# Editing a nanobody against a Methylobacterium DUF6894 protein

The surface that the nanobody covered on its target, a DUF6894 domain-containing protein from Methylobacterium, lay where a helix ran beside strands. It offered aromatic and small nonpolar side chains, exposed backbone and an acidic edge.

Target sequence: MQRYFFDLSAGAWQCRDDIGLILCSQDEIRAEATRTAIAFAGAGLSGADLSDLKVRVRDRAGEPVMTVSLALTVRGPEEPVRLGLAPRPARPRMVRAA

Starting nanobody: QVQLVESGGGLVQAGGSLRLSCAASGFTVSLNFMGWYRQAPGKQRELVAAILDSGRTFYADFVKGRFTISRGNAKNTVYLQMNSLSVEDTAVYYCATDYDEGGGSGRMAYWGQGTQVTVSS

Folding the sequences together gives this model.
Amino acid sequence: MQRYFFDLSAGAWQCRDDIGLILCSQDEIRAEATRTAIAFAGAGLSGADLSDLKVRVRDRAGEPVMTVSLALTVRGPEEPVRLGLAPRPARPRMVRAA
Amino acid sequence: QVQLVESGGGLVQAGGSLRLSCAASGFTVSLNFMGWYRQAPGKQRELVAAILDSGRTFYADFVKGRFTISRGNAKNTVYLQMNSLSVEDTAVYYCATDYDEGGGSGRMAYWGQGTQVTVSS
Repeated sequence: MQRYFFDLSAGAWQCRDDIGLILCSQDEIRAEATRTAIAFAGAGLSGADLSDLKVRVRDRAGEPVMTVSLALTVRGPEEPVRLGLAPRPARPRMVRAA
Repeated sequence: QVQLVESGGGLVQAGGSLRLSCAASGFTVSLNFMGWYRQAPGKQRELVAAILDSGRTFYADFVKGRFTISRGNAKNTVYLQMNSLSVEDTAVYYCATDYDEGGGSGRMAYWGQGTQVTVSS
């Protein structure tokens, strides 16, 4: 169990984690790095250049532990690709005034 | 109804400080991703600081220790304390959340209207 730090980058945008989290296993470290990457991908992709988002994990001595990367690929209309991006069923929006 | 209302912007001299507030209604701030973004004229909107549901905070490197994001859970409000401001910090500042009452969207669903911060020399 020790403290790990989760630094983010996406293009020119950089973010150093000066606080970190105390974690006990590689599985916990991977889960947290993945959760962090997904959280910032959603938050940062509203028209931003975050297509190469990386979370770099380092230990308290500054040594690298792992890197999680996300990449977004957008293809034109005649791409017959069915990578795990299959359409999800539409959900009715809970309105609003309903 | 979900709503985010920013306040606290204004005109300040270089070296000065401002505290921005983002009052939220219709969802619980402490259970969601909350972020402060800024957009200067002619530039893309960029993330300044974020606070995750876990309480973990993250800052863009250009902040250089000058800003602090926090939340007041009793007031359901997120704050951005901005110190040592320079003209490069001039922008409209927006509060945003990934909350989605419809579930499963995975996008930033709600944005405030923004508050102008202007730093003069």

Numbering is sequential along each chain and follows no antibody scheme. All structures and binding changes here are a computational model's predictions, not observations.

At the start, binder F33, L47, A50, L52 and F58 surrounded F40 of the target helix. Binder L47 and D61 made backbone hydrogen bonds with target W13 and Q14, binder Y37 hydrogen-bonded to the backbone of target A43, and binder R56 formed a salt bridge with target D17. Each variant was made from the best design so far, called the parent sequence.

## S105V

S105V, in CDR3, ranked higher than the starting nanobody and was carried forward. Neither the serine nor the more hydrophobic valine kept a consistent contact with the target, so the contacts did not explain the gain.

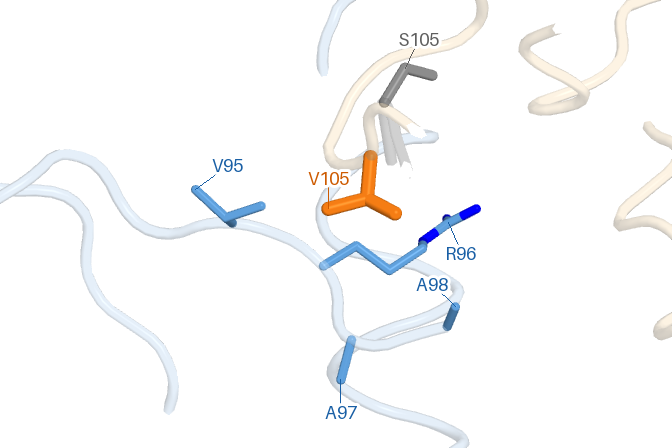
S105V with target V95, R96, A97 and A98, showing the old side chain in gray, the new one in orange and target residues in blue. These views use one predicted model apiece and draw its polar contacts as dashes; the text goes by what most predictions agree on, which may be fewer bonds.

## R56K and M108G

R56K in CDR2 with M108G in CDR3 was computed to be strongly unfavorable. The arginine had formed salt bridges with target D17 and E32 and a hydrogen bond to target T36. Of these, lysine kept only the D17 bridge. Glycine gave up the methionine's contact with target A43, the pose shifted, and binder Y37 lost its hydrogen bond to that alanine. Either edit could have been costly.

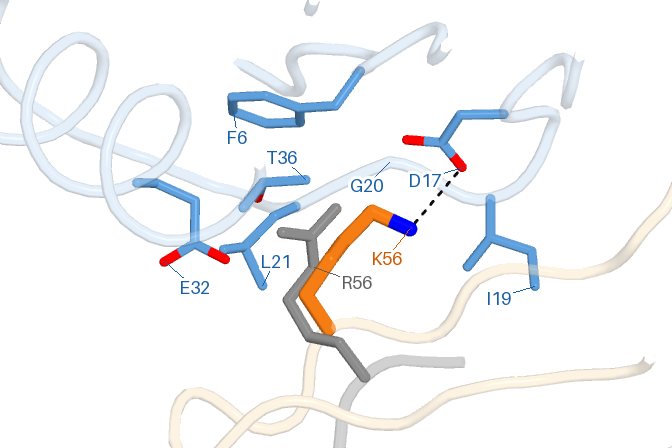
R56K with target D17, L21, E32, T36 and their neighbors.

## F33L and L52V

The variant with F33L in CDR1 and L52V in CDR2 ranked far lower than the parent sequence. Both smaller side chains still met target F40, but binder L33 no longer reached target A43, and binder V52 lost target A39. Thinner coverage of the helix was a likely cause, though the two edits could not be separated.

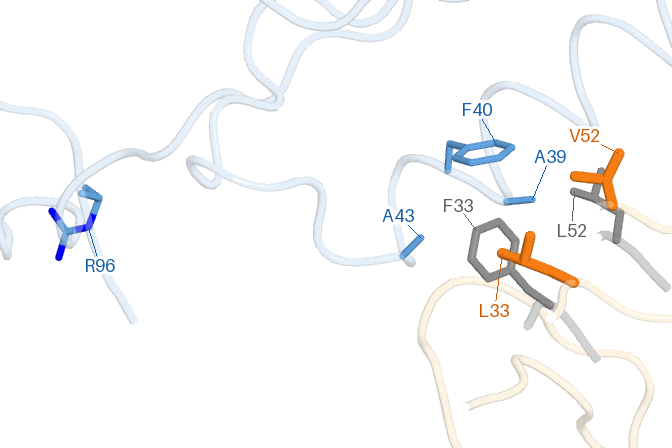
F33L and L52V with target A39, F40, A43 and R96.

## F58W and V105Y

Combining F58W in CDR2 with V105Y in CDR3 lowered the ranking sharply. Tryptophan lay against target L8, C15, T36 and F40, as phenylalanine had, and binder position 105 still had no lasting contact. However, the pose moved and binder R56 stopped resting against target E32. The larger ring may have fitted only by displacing the nanobody, although an effect of V105Y was not excluded.

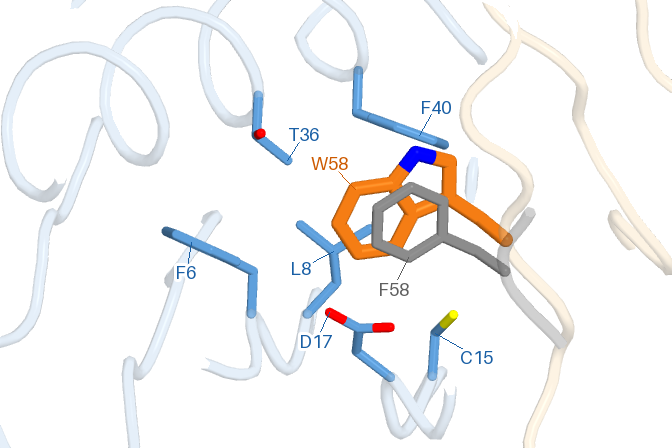
F58W with target residues including L8, C15, T36 and F40.

## L52I and F58V

L52I and F58V, both in CDR2, together ranked far lower. In the parent sequence, the leucine covered target A39 and F40, and the phenylalanine spanned from target L8 and C15 in the strands to T36 and F40 in the helix. The variant could not be placed reliably, so its contacts were unknown. Valine was plausibly too short for that span, and branching near the backbone may have suited neither site.

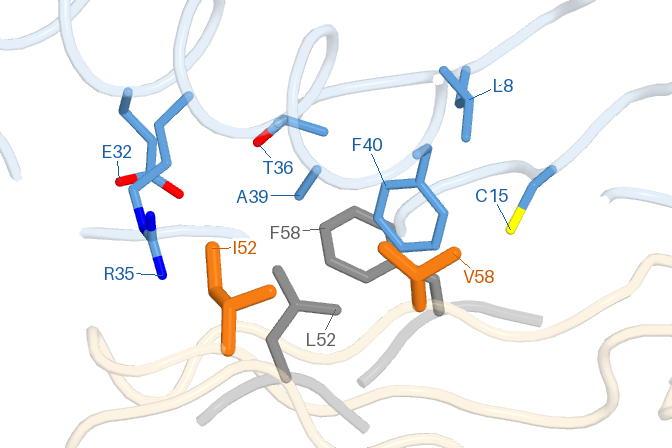
L52I and F58V with target L8, C15, T36, A39, F40 and nearby residues.

## Y59D and R107E

Y59D in CDR2 with R107E in CDR3 was computed to be favorable, and both joined S105V in the parent sequence. Before and after, binder position 59 only grazed target C15, and position 107 only grazed target G42. Elsewhere, binder K64 gained a contact with target R16. The edits made the nanobody more negative, but their own contacts offered no clear reason for the improvement.

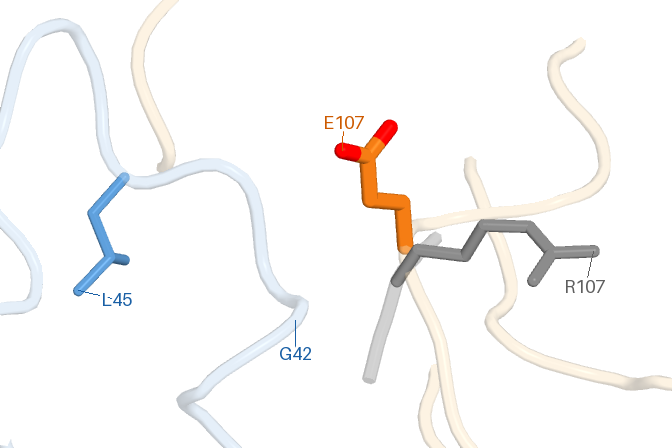
R107E with target G42 and L45.

## A50L and D59W

With A50L and D59W in CDR2, the design ranked far below the parent sequence. Each larger residue gained contact locally: leucine reached target A43 as well as F40, and tryptophan settled against target C15. Yet the pose shifted, and binder F33, L52 and F58 all lost target F40. Added bulk, perhaps at binder position 50, seemed to pry the surrounding residues off that ring.

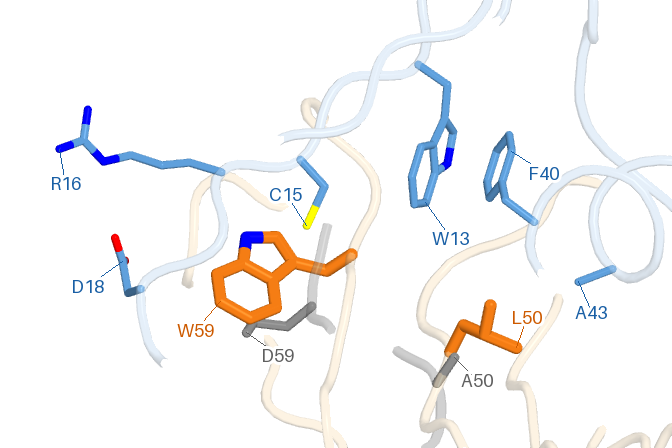
A50L and D59W with target residues including W13, C15, F40 and A43.

## L52F and D59Y

The CDR2 pair L52F and D59Y was computed to be highly unfavorable. Phenylalanine added target T36 to the leucine's contacts with A39 and F40, while the restored tyrosine, like the aspartate, hardly met target C15. In the altered pose, binder L47 and D61 lost their backbone hydrogen bonds with target W13 and Q14, and binder A60 left W13. A larger group on the helix may have tilted the nanobody off the strand, but D59Y also undid part of an earlier favorable pair.

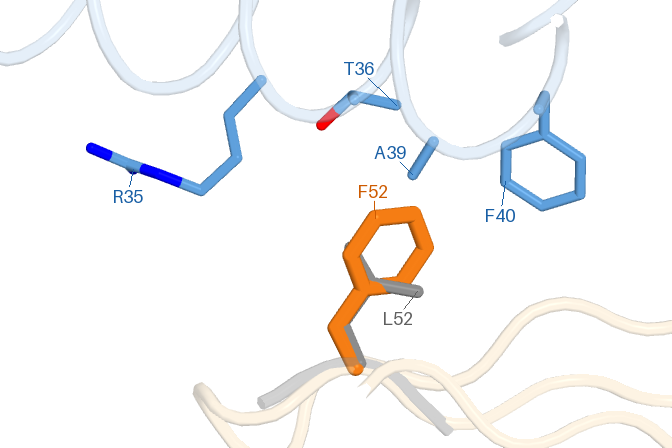
L52F with target R35, T36, A39 and F40, the old binder laid onto the new pose.

## F58Y and D59P

F58Y and D59P, adjacent in CDR2, ranked higher and both entered the parent sequence. Tyrosine kept a ring against target C15 and F40, traded T36 for L8 and D17, and hydrogen-bonded to the backbone of target F6. Proline made fuller contact with target C15 than aspartate had. The hydroxyl may have anchored the ring while proline stiffened the backbone, but neither edit was tested alone.

Binder S54 also gained target L21, and binder R56 lay closer against target D17. The improvement came despite some lost contacts, including the hydrogen bond from binder L47 to target W13, and despite binder D53 approaching the like-charged target E32.

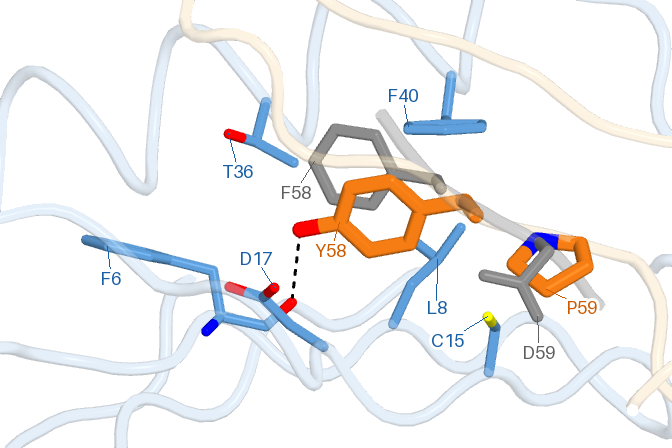
F58Y and D59P with target F6, L8, C15, D17, T36 and F40.

## R56K and P59V

R56K with P59V, both in CDR2, left the ranking about level, and neither was kept. Lysine held the salt bridge with target D17 but lost target E32 and T36, and valine only brushed target C15. Meanwhile, a change in pose restored the backbone hydrogen bonds to target W13 and Q14, possibly offsetting those losses. Lysine was thus tolerable here, which suggested that the earlier drop with R56K depended on M108G or on the different parent sequence.

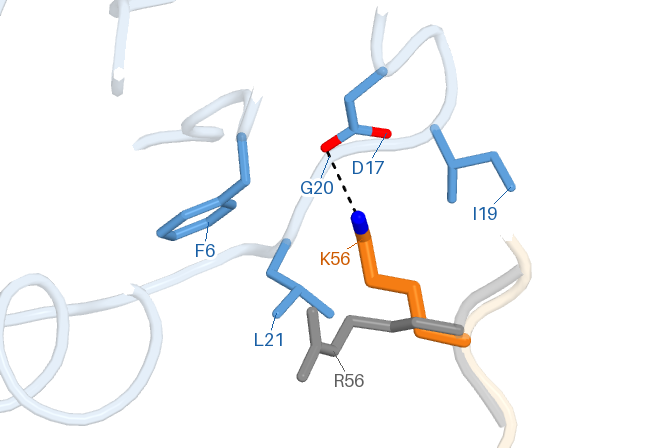
R56K with target F6, D17, I19, G20 and L21, the old binder superimposed on the new pose.

## S54G and G106D

S54G in CDR2 plus G106D in CDR3 ranked lower. Binder position 54 lost target L21 and only skimmed target R35. Binder G106 had lightly touched target A41, G42 and G44, whereas aspartate found no stable partner. The pose shifted, and binder R56 lost close contact with target F6 and D17 while gaining L21. Loosening of CDR2 or a poorly accommodated charge near the helix end could each have contributed.

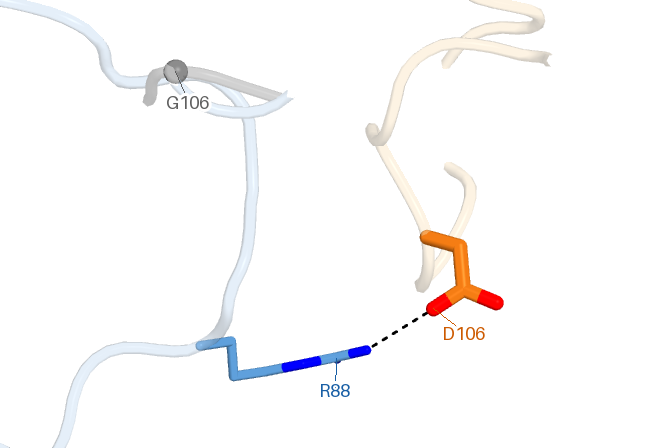
G106D with target R88, the old binder laid onto the new pose.

## T57I and Y58N

Together, T57I and Y58N in CDR2 were computed to be very unfavorable. Isoleucine lay against target I19, as threonine had. Asparagine kept target C15 and F40 but lost L8, D17 and the hydrogen bond to F6. The nanobody moved and regained backbone bonds to target W13 and Q14, which did not rescue it. The contacts pointed to the missing ring as the likelier cause, since a short polar group cannot fill the same space.

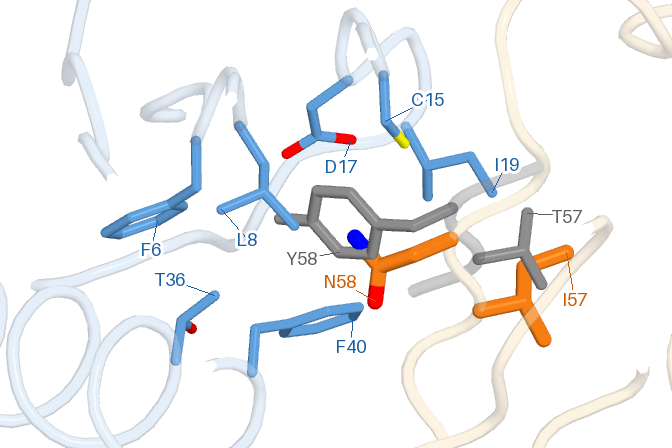
T57I and Y58N with target residues including F6, L8, C15, I19 and F40.

## F33R and Y58D

The variant carrying F33R in CDR1 and Y58D in CDR2 ranked far lower. No dependable complex emerged for it. The replaced rings had both met target F40, with binder F33 also covering target A39 and A43, and binder Y58 covering target L8 and C15. Burying charges against such nonpolar residues would be expected to cost hydration with little in return.

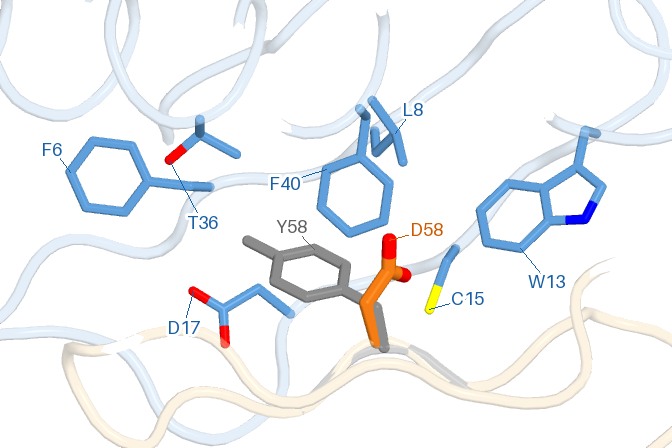
Y58D with target F6, L8, C15, F40 and neighbors, the variant laid onto the earlier design's pose.

## L52G and M108F

L52G in CDR2 with M108F in CDR3 fell far below the parent sequence in the ranking. Glycine lost the leucine's contacts with target T36 and F40, while phenylalanine met target A43 as methionine had. The pose changed, adding hydrogen bonds to target W13, Q14 and R16 but parting binder S54 from target L21 and binder R56 from target F6. A gap over the helix was a plausible cause, though M108F may have added to the cost.

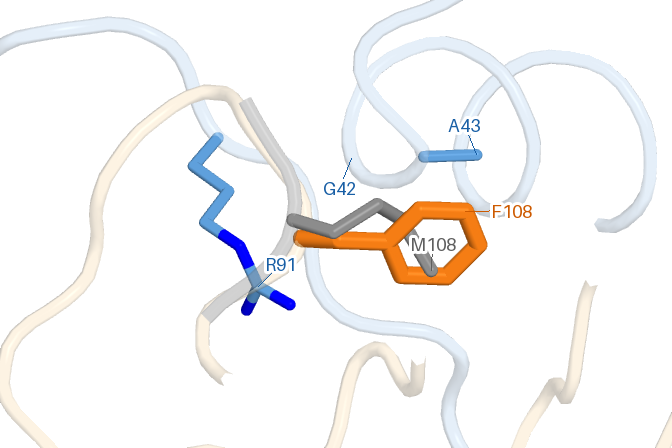
M108F with target G42, A43 and R91, the old binder overlaid on the new pose.

## R56Y and Y58W

R56Y and Y58W, both in CDR2, were computed to be strongly unfavorable as a pair. The variant's placement was too uncertain for contacts to be read. The edits removed both the charge that had paired with target D17 and E32 and the tyrosine that had bonded to the backbone of target F6. Bulky neutral rings presumably could not replace those interactions.

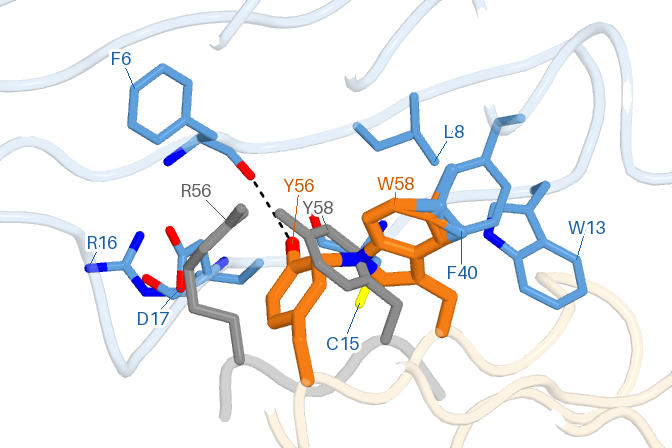
R56Y and Y58W with target residues including F6, L8, C15, D17 and F40.

## F33V and G106F

F33V in CDR1 combined with G106F in CDR3 ranked lower. Where binder F33 had covered target A39, F40 and A43, valine made only glancing contact with A39. The new binder F106 reached target I38, but that contact apparently did not make up for the lost coverage of the helix.

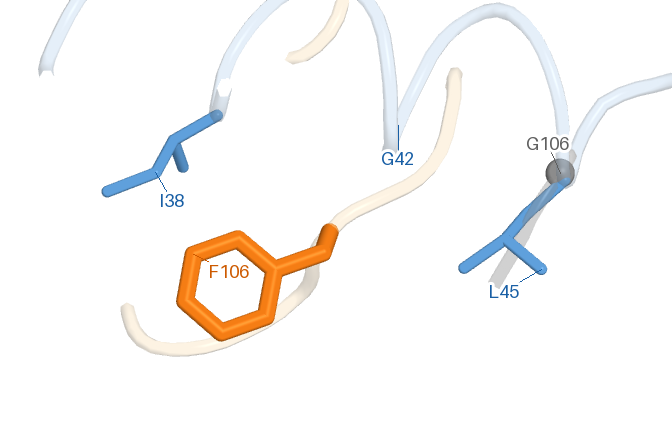
G106F with target I38, G42 and L45, the old binder laid onto the new pose.

## M108L

M108L, in CDR3, ranked about the same as the parent sequence and was not adopted. The methionine had rested on target A43, whereas leucine had no persistent contact in the shifted pose. That side-chain contact therefore seemed dispensable in this design.

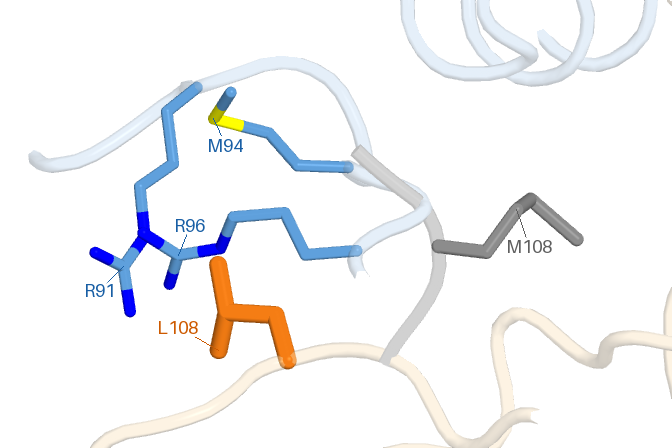
M108L with target R91, M94 and R96, the old binder superimposed on the new pose.

## The final design

The best design carried F58Y, Y59P, S105V and R107E relative to the start. It ranked far higher than the starting nanobody, and its interface was predicted with confidence.

Final sequence: QVQLVESGGGLVQAGGSLRLSCAASGFTVSLNFMGWYRQAPGKQRELVAAILDSGRTYPADFVKGRFTISRGNAKNTVYLQMNSLSVEDTAVYYCATDYDEGGGVGEMAYWGQGTQVTVSS

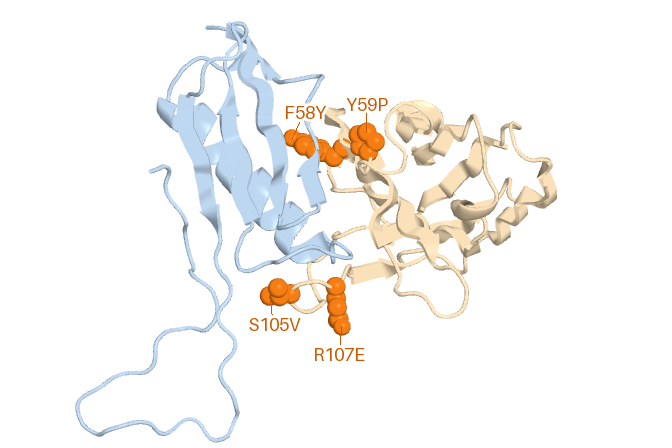
The whole final complex, with the target in pale blue, the binder in pale orange and side chains that differ from the start as orange spheres.

## What this target wants from a binder

The predictions favored a closely fitted nonpolar cluster around target F40: binder F33, L47, a small A50, a medium-sized L52, and phenylalanine or tyrosine at 58. Tyrosine, which also bonded to the backbone of target F6, was favored together with proline at binder position 59. Most edits came in pairs, so these individual preferences are inferences.

Around that cluster, the favored design placed a positive side chain at binder position 56 beside target D17. Arginine also reached target E32 and T36, although lysine was tolerated in one setting. Binder Y37 and E107 bonded to the target backbone at A43 and G42. Binder position 108 accepted methionine or leucine, and valine was favored over serine at 105 for no visible reason.

The predictions argued against shrinking binder positions 33, 52 or 58, placing charges at 33 and 58, enlarging 50 or 52, and putting tryptophan at 58. Every variant containing such an edit ranked lower, even when it gained contacts or hydrogen bonds elsewhere.